Client: My target is a RES domain-containing protein from Vibrionaceae: MDGLEPKTIPCLCRTPISGIFVRVCHPEHIDAALTRESKDRPNGRYNRQGESALYLTESAESARVAMQKYASQIITPRVLVRYQVDPCELVDLRHPELQQYKTLSSVDWQATLAKGESPSSWLVADTLRSGNEIGLIDPSRKDPSTWHITLFRWNAPGAPSVTRVGEPEEISLK

My starting minibinder is: KKFKVIASSYNVTFELDAKIPKDKKAVVFFEDGEIKIVTSDGETYSNDDLTPETADVDFDLAEGQAIPVEFKEED

Structure prediction before any mutation:
């Protein structure tokens, strides 16, 4: 332990969510985004390679603007995809009682991964998965008035349904 | 020095003038509307430092995801 979270943490606060959430996708891999089991899933803030995690944002505008800034540097234009997430309760890392979890999730996880080490955000995710939590909410680093969700389970018994809605929206250059 | 940064499991190649870490390892990820590379010794490179040569990533590069890459010297 290099100053990371203790072995157990209490599960304190859940926030009910439902509605439309978005993800930027490669147009050839839209259906792959909802695949629960994939050995090729890259490491993420809350998942080891291959571990199930689905990252969505509540703000379509933030996702669109962010992708437009770098669209000229990729060959294949990306699309904005909308998903209906059925009602569920997520562990809300914005809650003051969960400040320790939020702190551990905010450590520079990318640099930790680059060193070949396990980031403390994985400890948070492991704890929540072991507690059978559906997922979590964390604030956007860019705009704290917006937020993201990470689901550990979806489209399975005891988990919310996540269904693509509407047509994918091509993200064009300004 | 220019190096190719290659994700062995993905179709991602960048040219980068970088300070190479001893283990030649880094991650590429999306943050703040930019593609970024962070090396194992903590150096960070962004869009202005990259020259994409093959920038057709096989998977979604989303907030919260990082792709491991390796530095390879050109012959």
């Amino acid at each position: 332990m290099d100053g990371l979270e203790p072995k157990t943490i209490p599960c304190l606060c859940r926030t009910p969510i439902s509605g439309i959430f978005v993800r930027v996708c490669h147009p050839e891999h839209i259906d792959a985004a909802l695949t629960r089991e994939s050995k090729d899933r890259p490491n993420g803030r809350y998942n080891r390679q291959g571990e199930s995690a689905l990252y969505l944002t509540e703000s379509a505008e933030s996702a669109r603007v962010a992708m437009q800034k770098y669209a000229s540097q990729i060959i294949t234009p990306r699309v904005l995809v909308r998903y209906q997430v059925d009602p569920c309760e997520l562990v809300d890392l914005r809650h003051p009682e969960l400040q320790q979890y939020k702190t551990l999730s905010s450590v520079d996880w990318q640099a930790t991964l680059a060193k070949g080490e396990s980031p403390s955000s994985w400890l948070v995710a492991d704890t929540l998965r072991s507690g059978n939590e559906i997922g979590l909410i964390d604030p956007s680093r860019k705009d704290p008035s917006t937020w993201h969700i990470t689901l550990f389970r979806w489209n399975a018994p005891g988990a919310p349904s996540v269904t693509r809605v509407g047509e994918p929206e091509e993200i064009s250059l300004k | 020095k220019k190096f190719k940064v290659i994700a062995s499991s993905y179709n991602v190649t960048f040219e980068l003038d970088a300070k190479i870490p001893k283990d030649k390892k880094a991650v590429v990820f999306f943050e703040d509307g930019e593609i970024k590379i962070v090396t194992s010794d903590g150096e960070t490179y962004s869009n202005d430092d990259l020259t994409p040569e093959t920038a057709d990533v096989d998977f979604d590069l989303a907030e919260g995801q990082a792709i491991p890459v390796e530095f390879k010297e050109e012959d």

Consultant: Every structure here, like every gain, loss or tie, is computed rather than measured.

Client: Is binding enhanced by the V38I/F59D variant?

Consultant: Yes, predicted binding is enhanced, making this the current lead. On strand 4, V38 meets only target A111, while the larger isoleucine also reaches Q110 and A114. Loop residue 59 goes from grazing target R78 to hydrogen-bonding it through the backbone, and binder residues 55 to 57 gain contacts with target I75 and R78. Either change could be responsible.

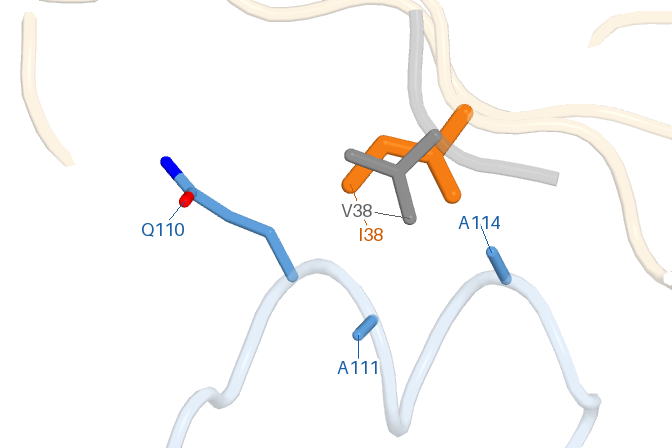
V38I beside target Q110, A111 and A114, with the old side chain gray, the new orange and the target blue. Throughout, dashed lines are the polar contacts of just the one model drawn; only those that persist from model to model count as bonds in the text.

Client: I'm considering ordering V57E/D60M. Does it bind better or worse?

Consultant: Far worse; predicted binding drops, with no reliable pose. The lead's D60 forms a salt bridge with target R23 and a hydrogen bond to the H26 backbone. Methionine's side chain cannot replace these, a likely cause, though V57E also alters a residue bonded to target R78.

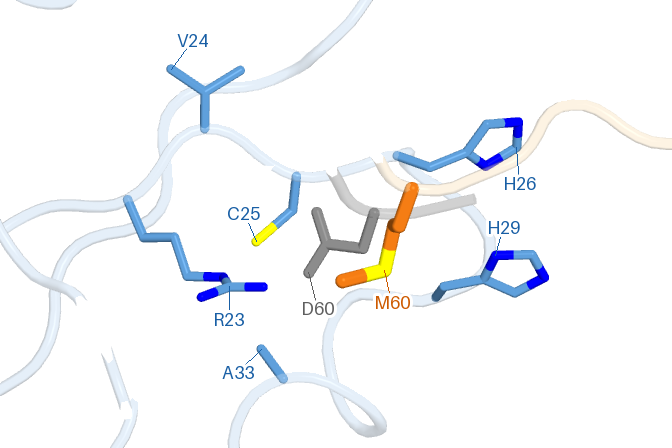
D60M near target R23, C25 and H26.

Client: Would the binder hold on more firmly with F29Q/D32R?

Consultant: No, far less firmly in the model, which cannot settle on a placement. In the lead, F29 on strand 3 rests against target Q110, and D32 against target K142. Losing the ring and putting a positive charge near lysine could both hurt.

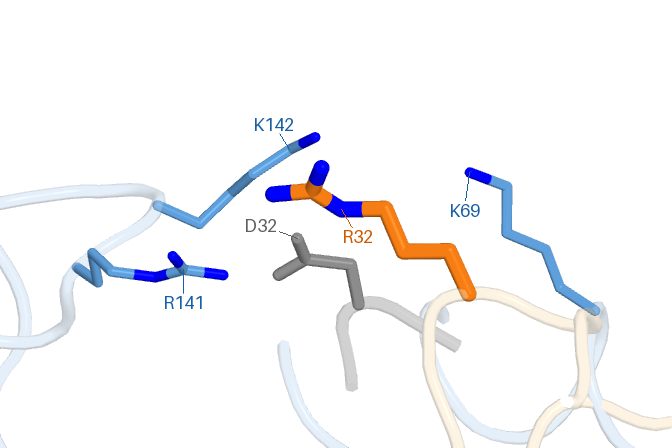
D32R laid onto the earlier pose, near target K69, R141 and K142.

Client: Does S40Y/D60L weaken or strengthen the grip?

Consultant: It greatly weakens the predicted grip, leaving no dependable pose. The lead's S40 only brushes target A114 and K115, so I suspect the loss of D60's salt bridge, although tyrosine's bulk may contribute.

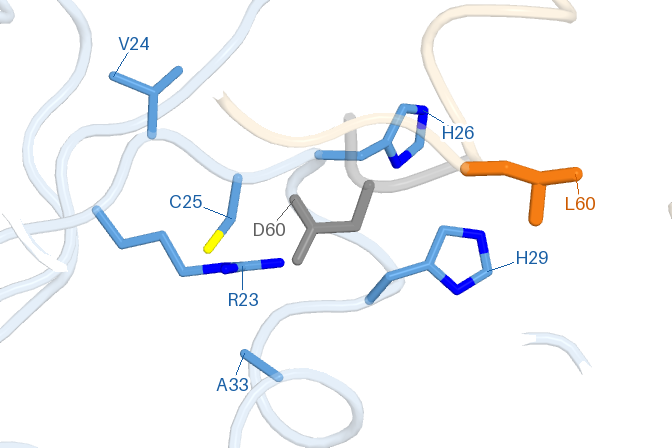
D60L near target R23, C25 and H26.

Client: Would G33D/S40E strengthen the grip?

Consultant: No, it weakens the modelled grip. Binder D33 gains a salt bridge with target K142 and contact with target A66, but gives up glycine's backbone hydrogen bond to target Y70. Binder D59 also loses its bond to target R78, while position 40 stays peripheral. The new charge pair apparently cannot compensate.

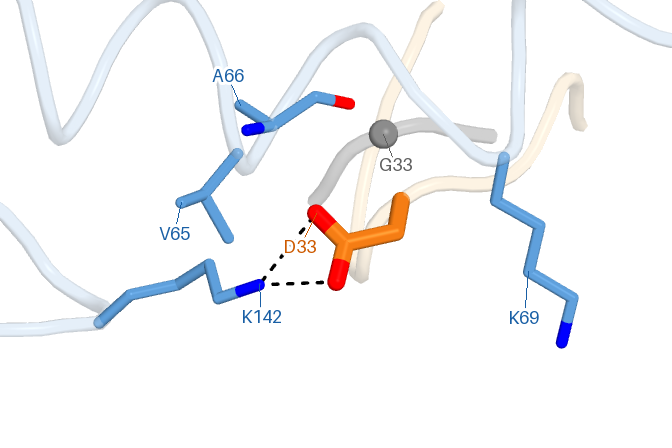
G33D near target A66, K69 and K142.

Client: In the model, does F29N/G33N tighten or loosen the complex?

Consultant: It loosens it sharply, and the binder's placement becomes uncertain. The ring that meets target Q110 goes, along with the glycine bonded to target Y70. That loop may need glycine's flexibility, but the two effects cannot be separated.

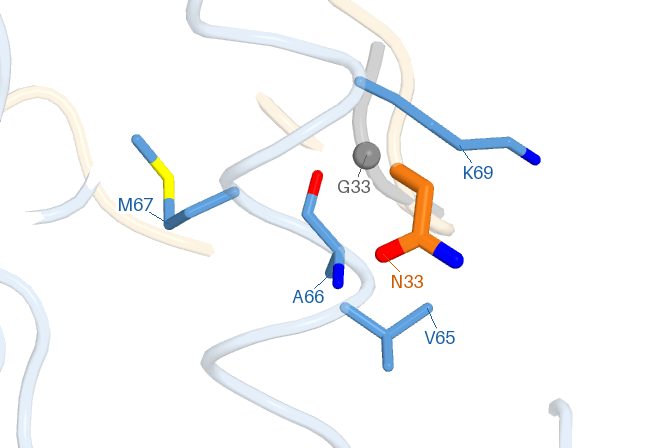
G33N laid onto the earlier pose, near target A66, M67 and K69.

Client: Is binding enhanced by I38L/P52V?

Consultant: No, predicted binding is diminished. Leucine keeps isoleucine's partners, and V52 meets target I74 where proline skimmed Q73. However, binder residues 55 to 57 lose their hold on target I75 and R78, suggesting that the rigid proline helps shape this loop.

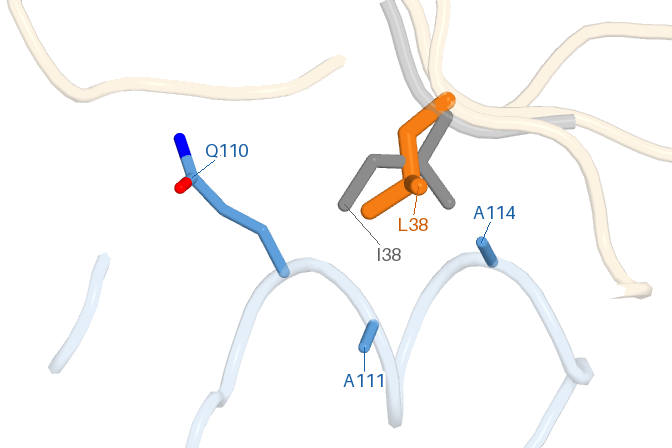
I38L beside target Q110, A111 and A114.

Client: If I order F29L/E53R, should I expect better or worse binding?

Consultant: Much worse; expected binding falls, and no trustworthy pose emerges. The lead's E53 lies at the fringe, by target S72, Q73 and I75. Leucine may be a poor substitute for the flat ring against target Q110, though the charge reversal could also matter.

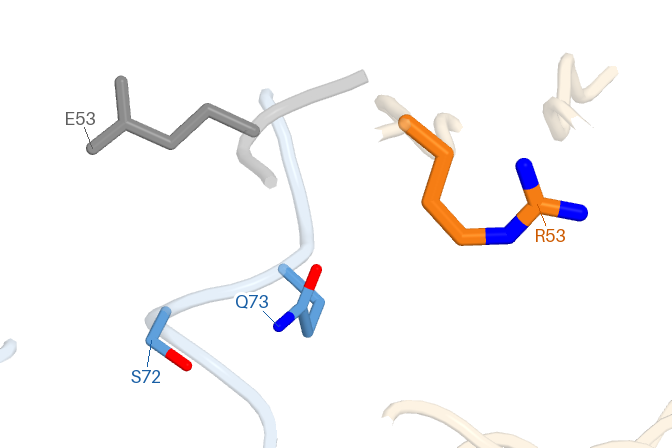
E53R laid onto the earlier pose, near target S72 and Q73.

Client: Would V27S/A66S hold the target more firmly?

Consultant: No, less firmly, the model predicts. On strand 3, V27 nestles against target L113 and A114, whereas the small, polar serine hardly reaches A114. Binder S66 keeps alanine's contacts with target N43 and W109, so lost hydrophobic packing at 27 seems the likelier cause, although contacts also rearrange elsewhere.

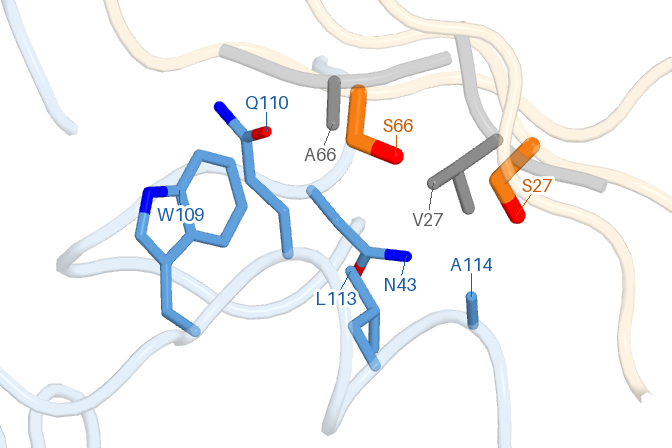
A66S and V27S with target N43, W109, L113 and A114.

Client: Does P52Y/D60L weaken or strengthen the grip?

Consultant: It weakens the computed grip, and the binder shifts. L60 loses aspartate's links to target R23, C25 and H26 and merely grazes P42, while Y52 makes little contact. Binder F30 also leaves target Y70. Again, a hydrophobic residue seems ill suited to position 60.

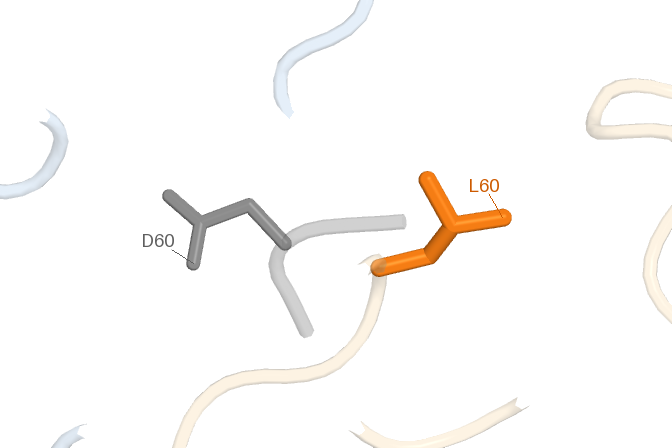
D60L with the old binder laid onto the new pose, and no target residue near enough to draw.

Client: Would F29Q/L61V strengthen the grip?

Consultant: No, predicted binding weakens severely, with no credible pose. The lead's L61 only skims target V24, so suspicion again falls on removing F29 from target Q110, though that change never appears alone.

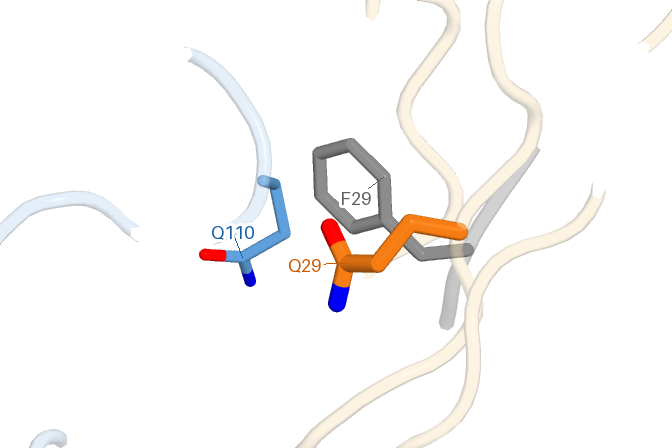
F29Q beside target Q110.

Client: Does G33T/E34F tighten or loosen the modelled complex?

Consultant: It loosens it greatly, and the model finds no clear arrangement. The lead's E34 has only a glancing contact with target Y70, whose backbone bonds to G33. Branched threonine may distort or crowd that close approach.

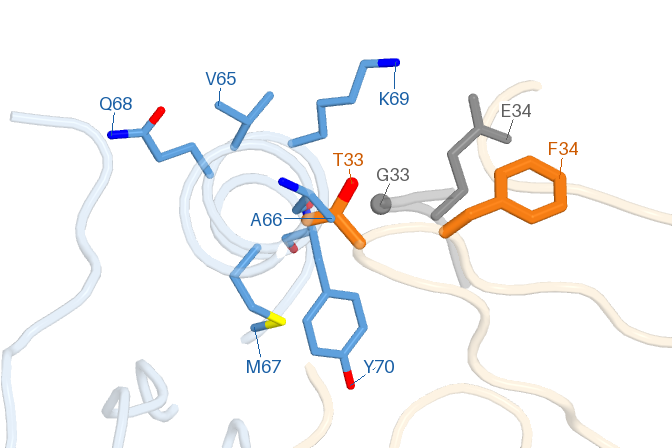
G33T and E34F laid onto the earlier pose, near target A66, K69 and Y70.

Client: Is binding enhanced by A62T/P68I?

Consultant: Yes, predicted binding is greatly enhanced, and both changes join the current lead. Where alanine hardly reached target R23, T62 lies against it and hydrogen-bonds to the target's V24 backbone, roles that suit threonine's methyl and hydroxyl. Binder L61 also gains contact with target P42. I68 on strand 6 stays marginal, so threonine is the more visible explanation, but removing proline may help too.

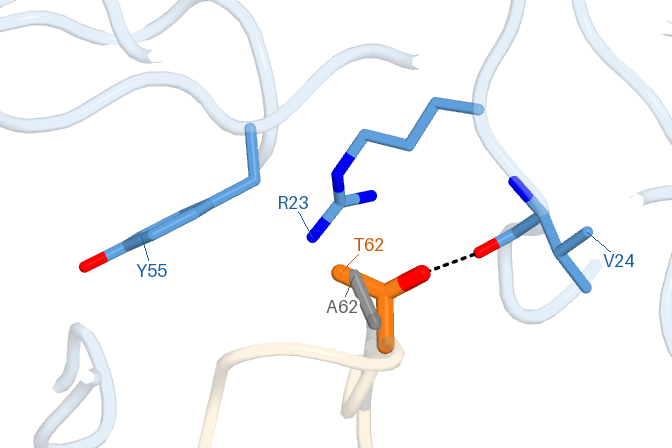
A62T beside target R23, V24 and Y55.

Client: I'm weighing an order for D59F/Q65E. Better or worse?

Consultant: Neither; predicted binding is about the same, so the current lead stays. Binder E65 trades a hydrogen bond to target R23 for salt bridges with R23 and R36, still touching P42 and Y55. Binder F59 meets target P42 but loses the bond to R78. These effects may cancel.

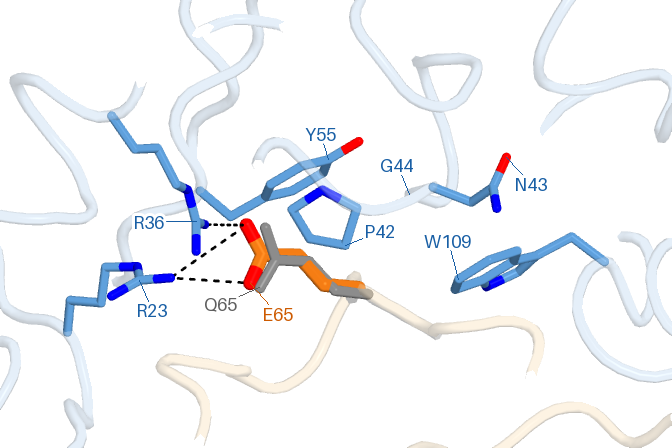
Q65E among target R23, R36, P42 and Y55.

Client: Would the binder hold on more firmly with S40E/T62D?

Consultant: No, less firmly in the prediction. Binder D62 gains a salt bridge with target R23 and hydrogen bonds to H26 and H29, but loses threonine's bond to V24. The binder moves and its F30 leaves target Y70, while E40 remains peripheral. Attractive local contacts may come at the expense of the wider fit.

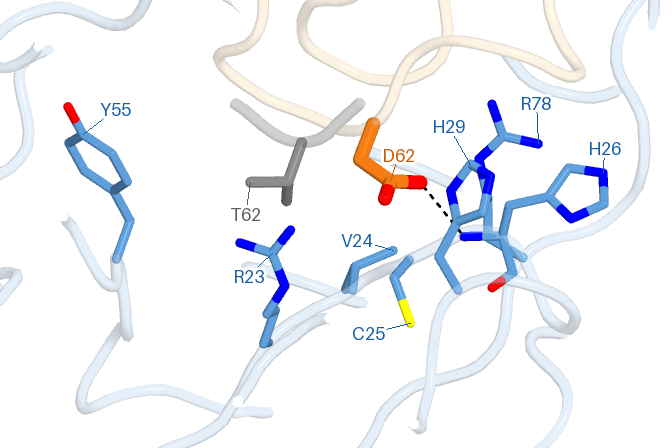
T62D among target R23, V24, H26 and H29.

Client: Does N47E/A66G weaken or strengthen the grip?

Consultant: It weakens the predicted grip. Binder G66 keeps the backbone bond to target N43 but lacks the methyl that rested on target W109. Binder E47 loses asparagine's contact with target Q73. Either loss of packing could explain it.

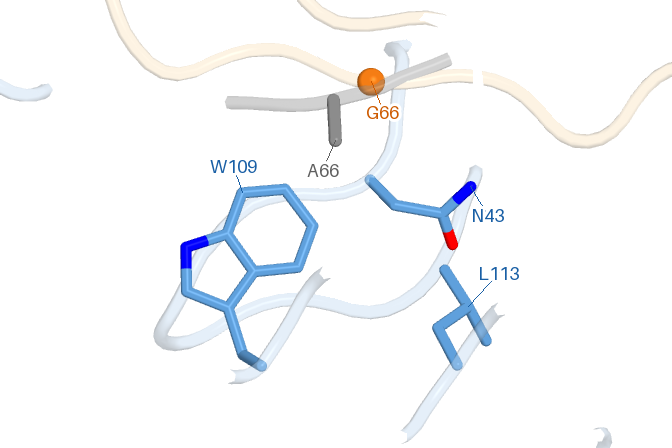
A66G near target N43, W109 and L113.

Client: Would F30E/G33Q strengthen the grip?

Consultant: No, the computed grip is far weaker, with no convincing pose. The lead's F30 sits against target Y70 and I74, a hydrophobic patch where glutamate's charge is probably unwelcome. Glutamine at 33 may also crowd the target helix.

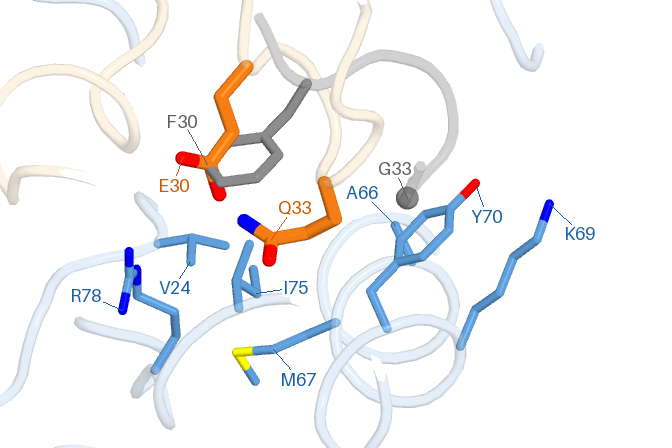
G33Q and F30E near target A66, M67, K69 and Y70.

Client: Which design comes out best?

Consultant: V38I/F59D/A62T/P68I, predicted to bind far better than the start, with a confidently modelled interface: KKFKVIASSYNVTFELDAKIPKDKKAVVFFEDGEIKIITSDGETYSNDDLTPETADVDDDLTEGQAIIVEFKEED

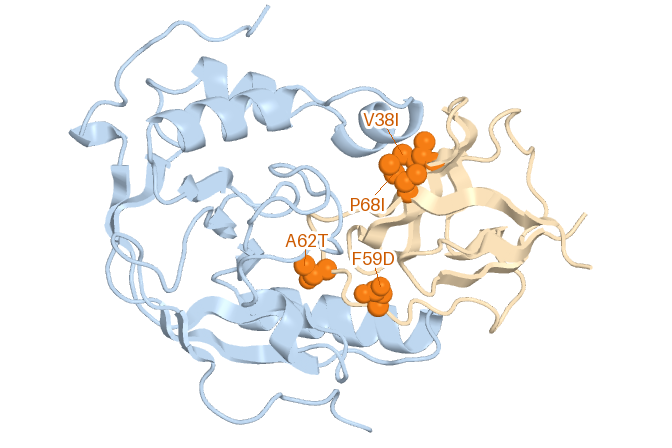
The final complex, with the target pale blue, the binder pale orange and side chains that differ from the start as orange spheres.

Client: What does this target want from a binder?

Consultant: The predictions favor hydrophobic strand residues against the target's helices: binder V27, F29 and I38 along target Q110 to A114, and binder F30 on target Y70 and I74. Around target R23 to H26 they favor specific polar partners, aspartate at binder position 60 and threonine at 62. The binder's loop backbone bonds to target I75, R78, R45 and N43, while its alanine at 66 meets target W109.

They disfavor replacing binder F29, F30, G33 or P52, making position 60 hydrophobic, or trimming the packing at 27 and 66. Because the changes come in pairs, these preferences are inferences. New salt bridges do not guarantee a predicted gain, so judge each against the packing and backbone bonds lost elsewhere.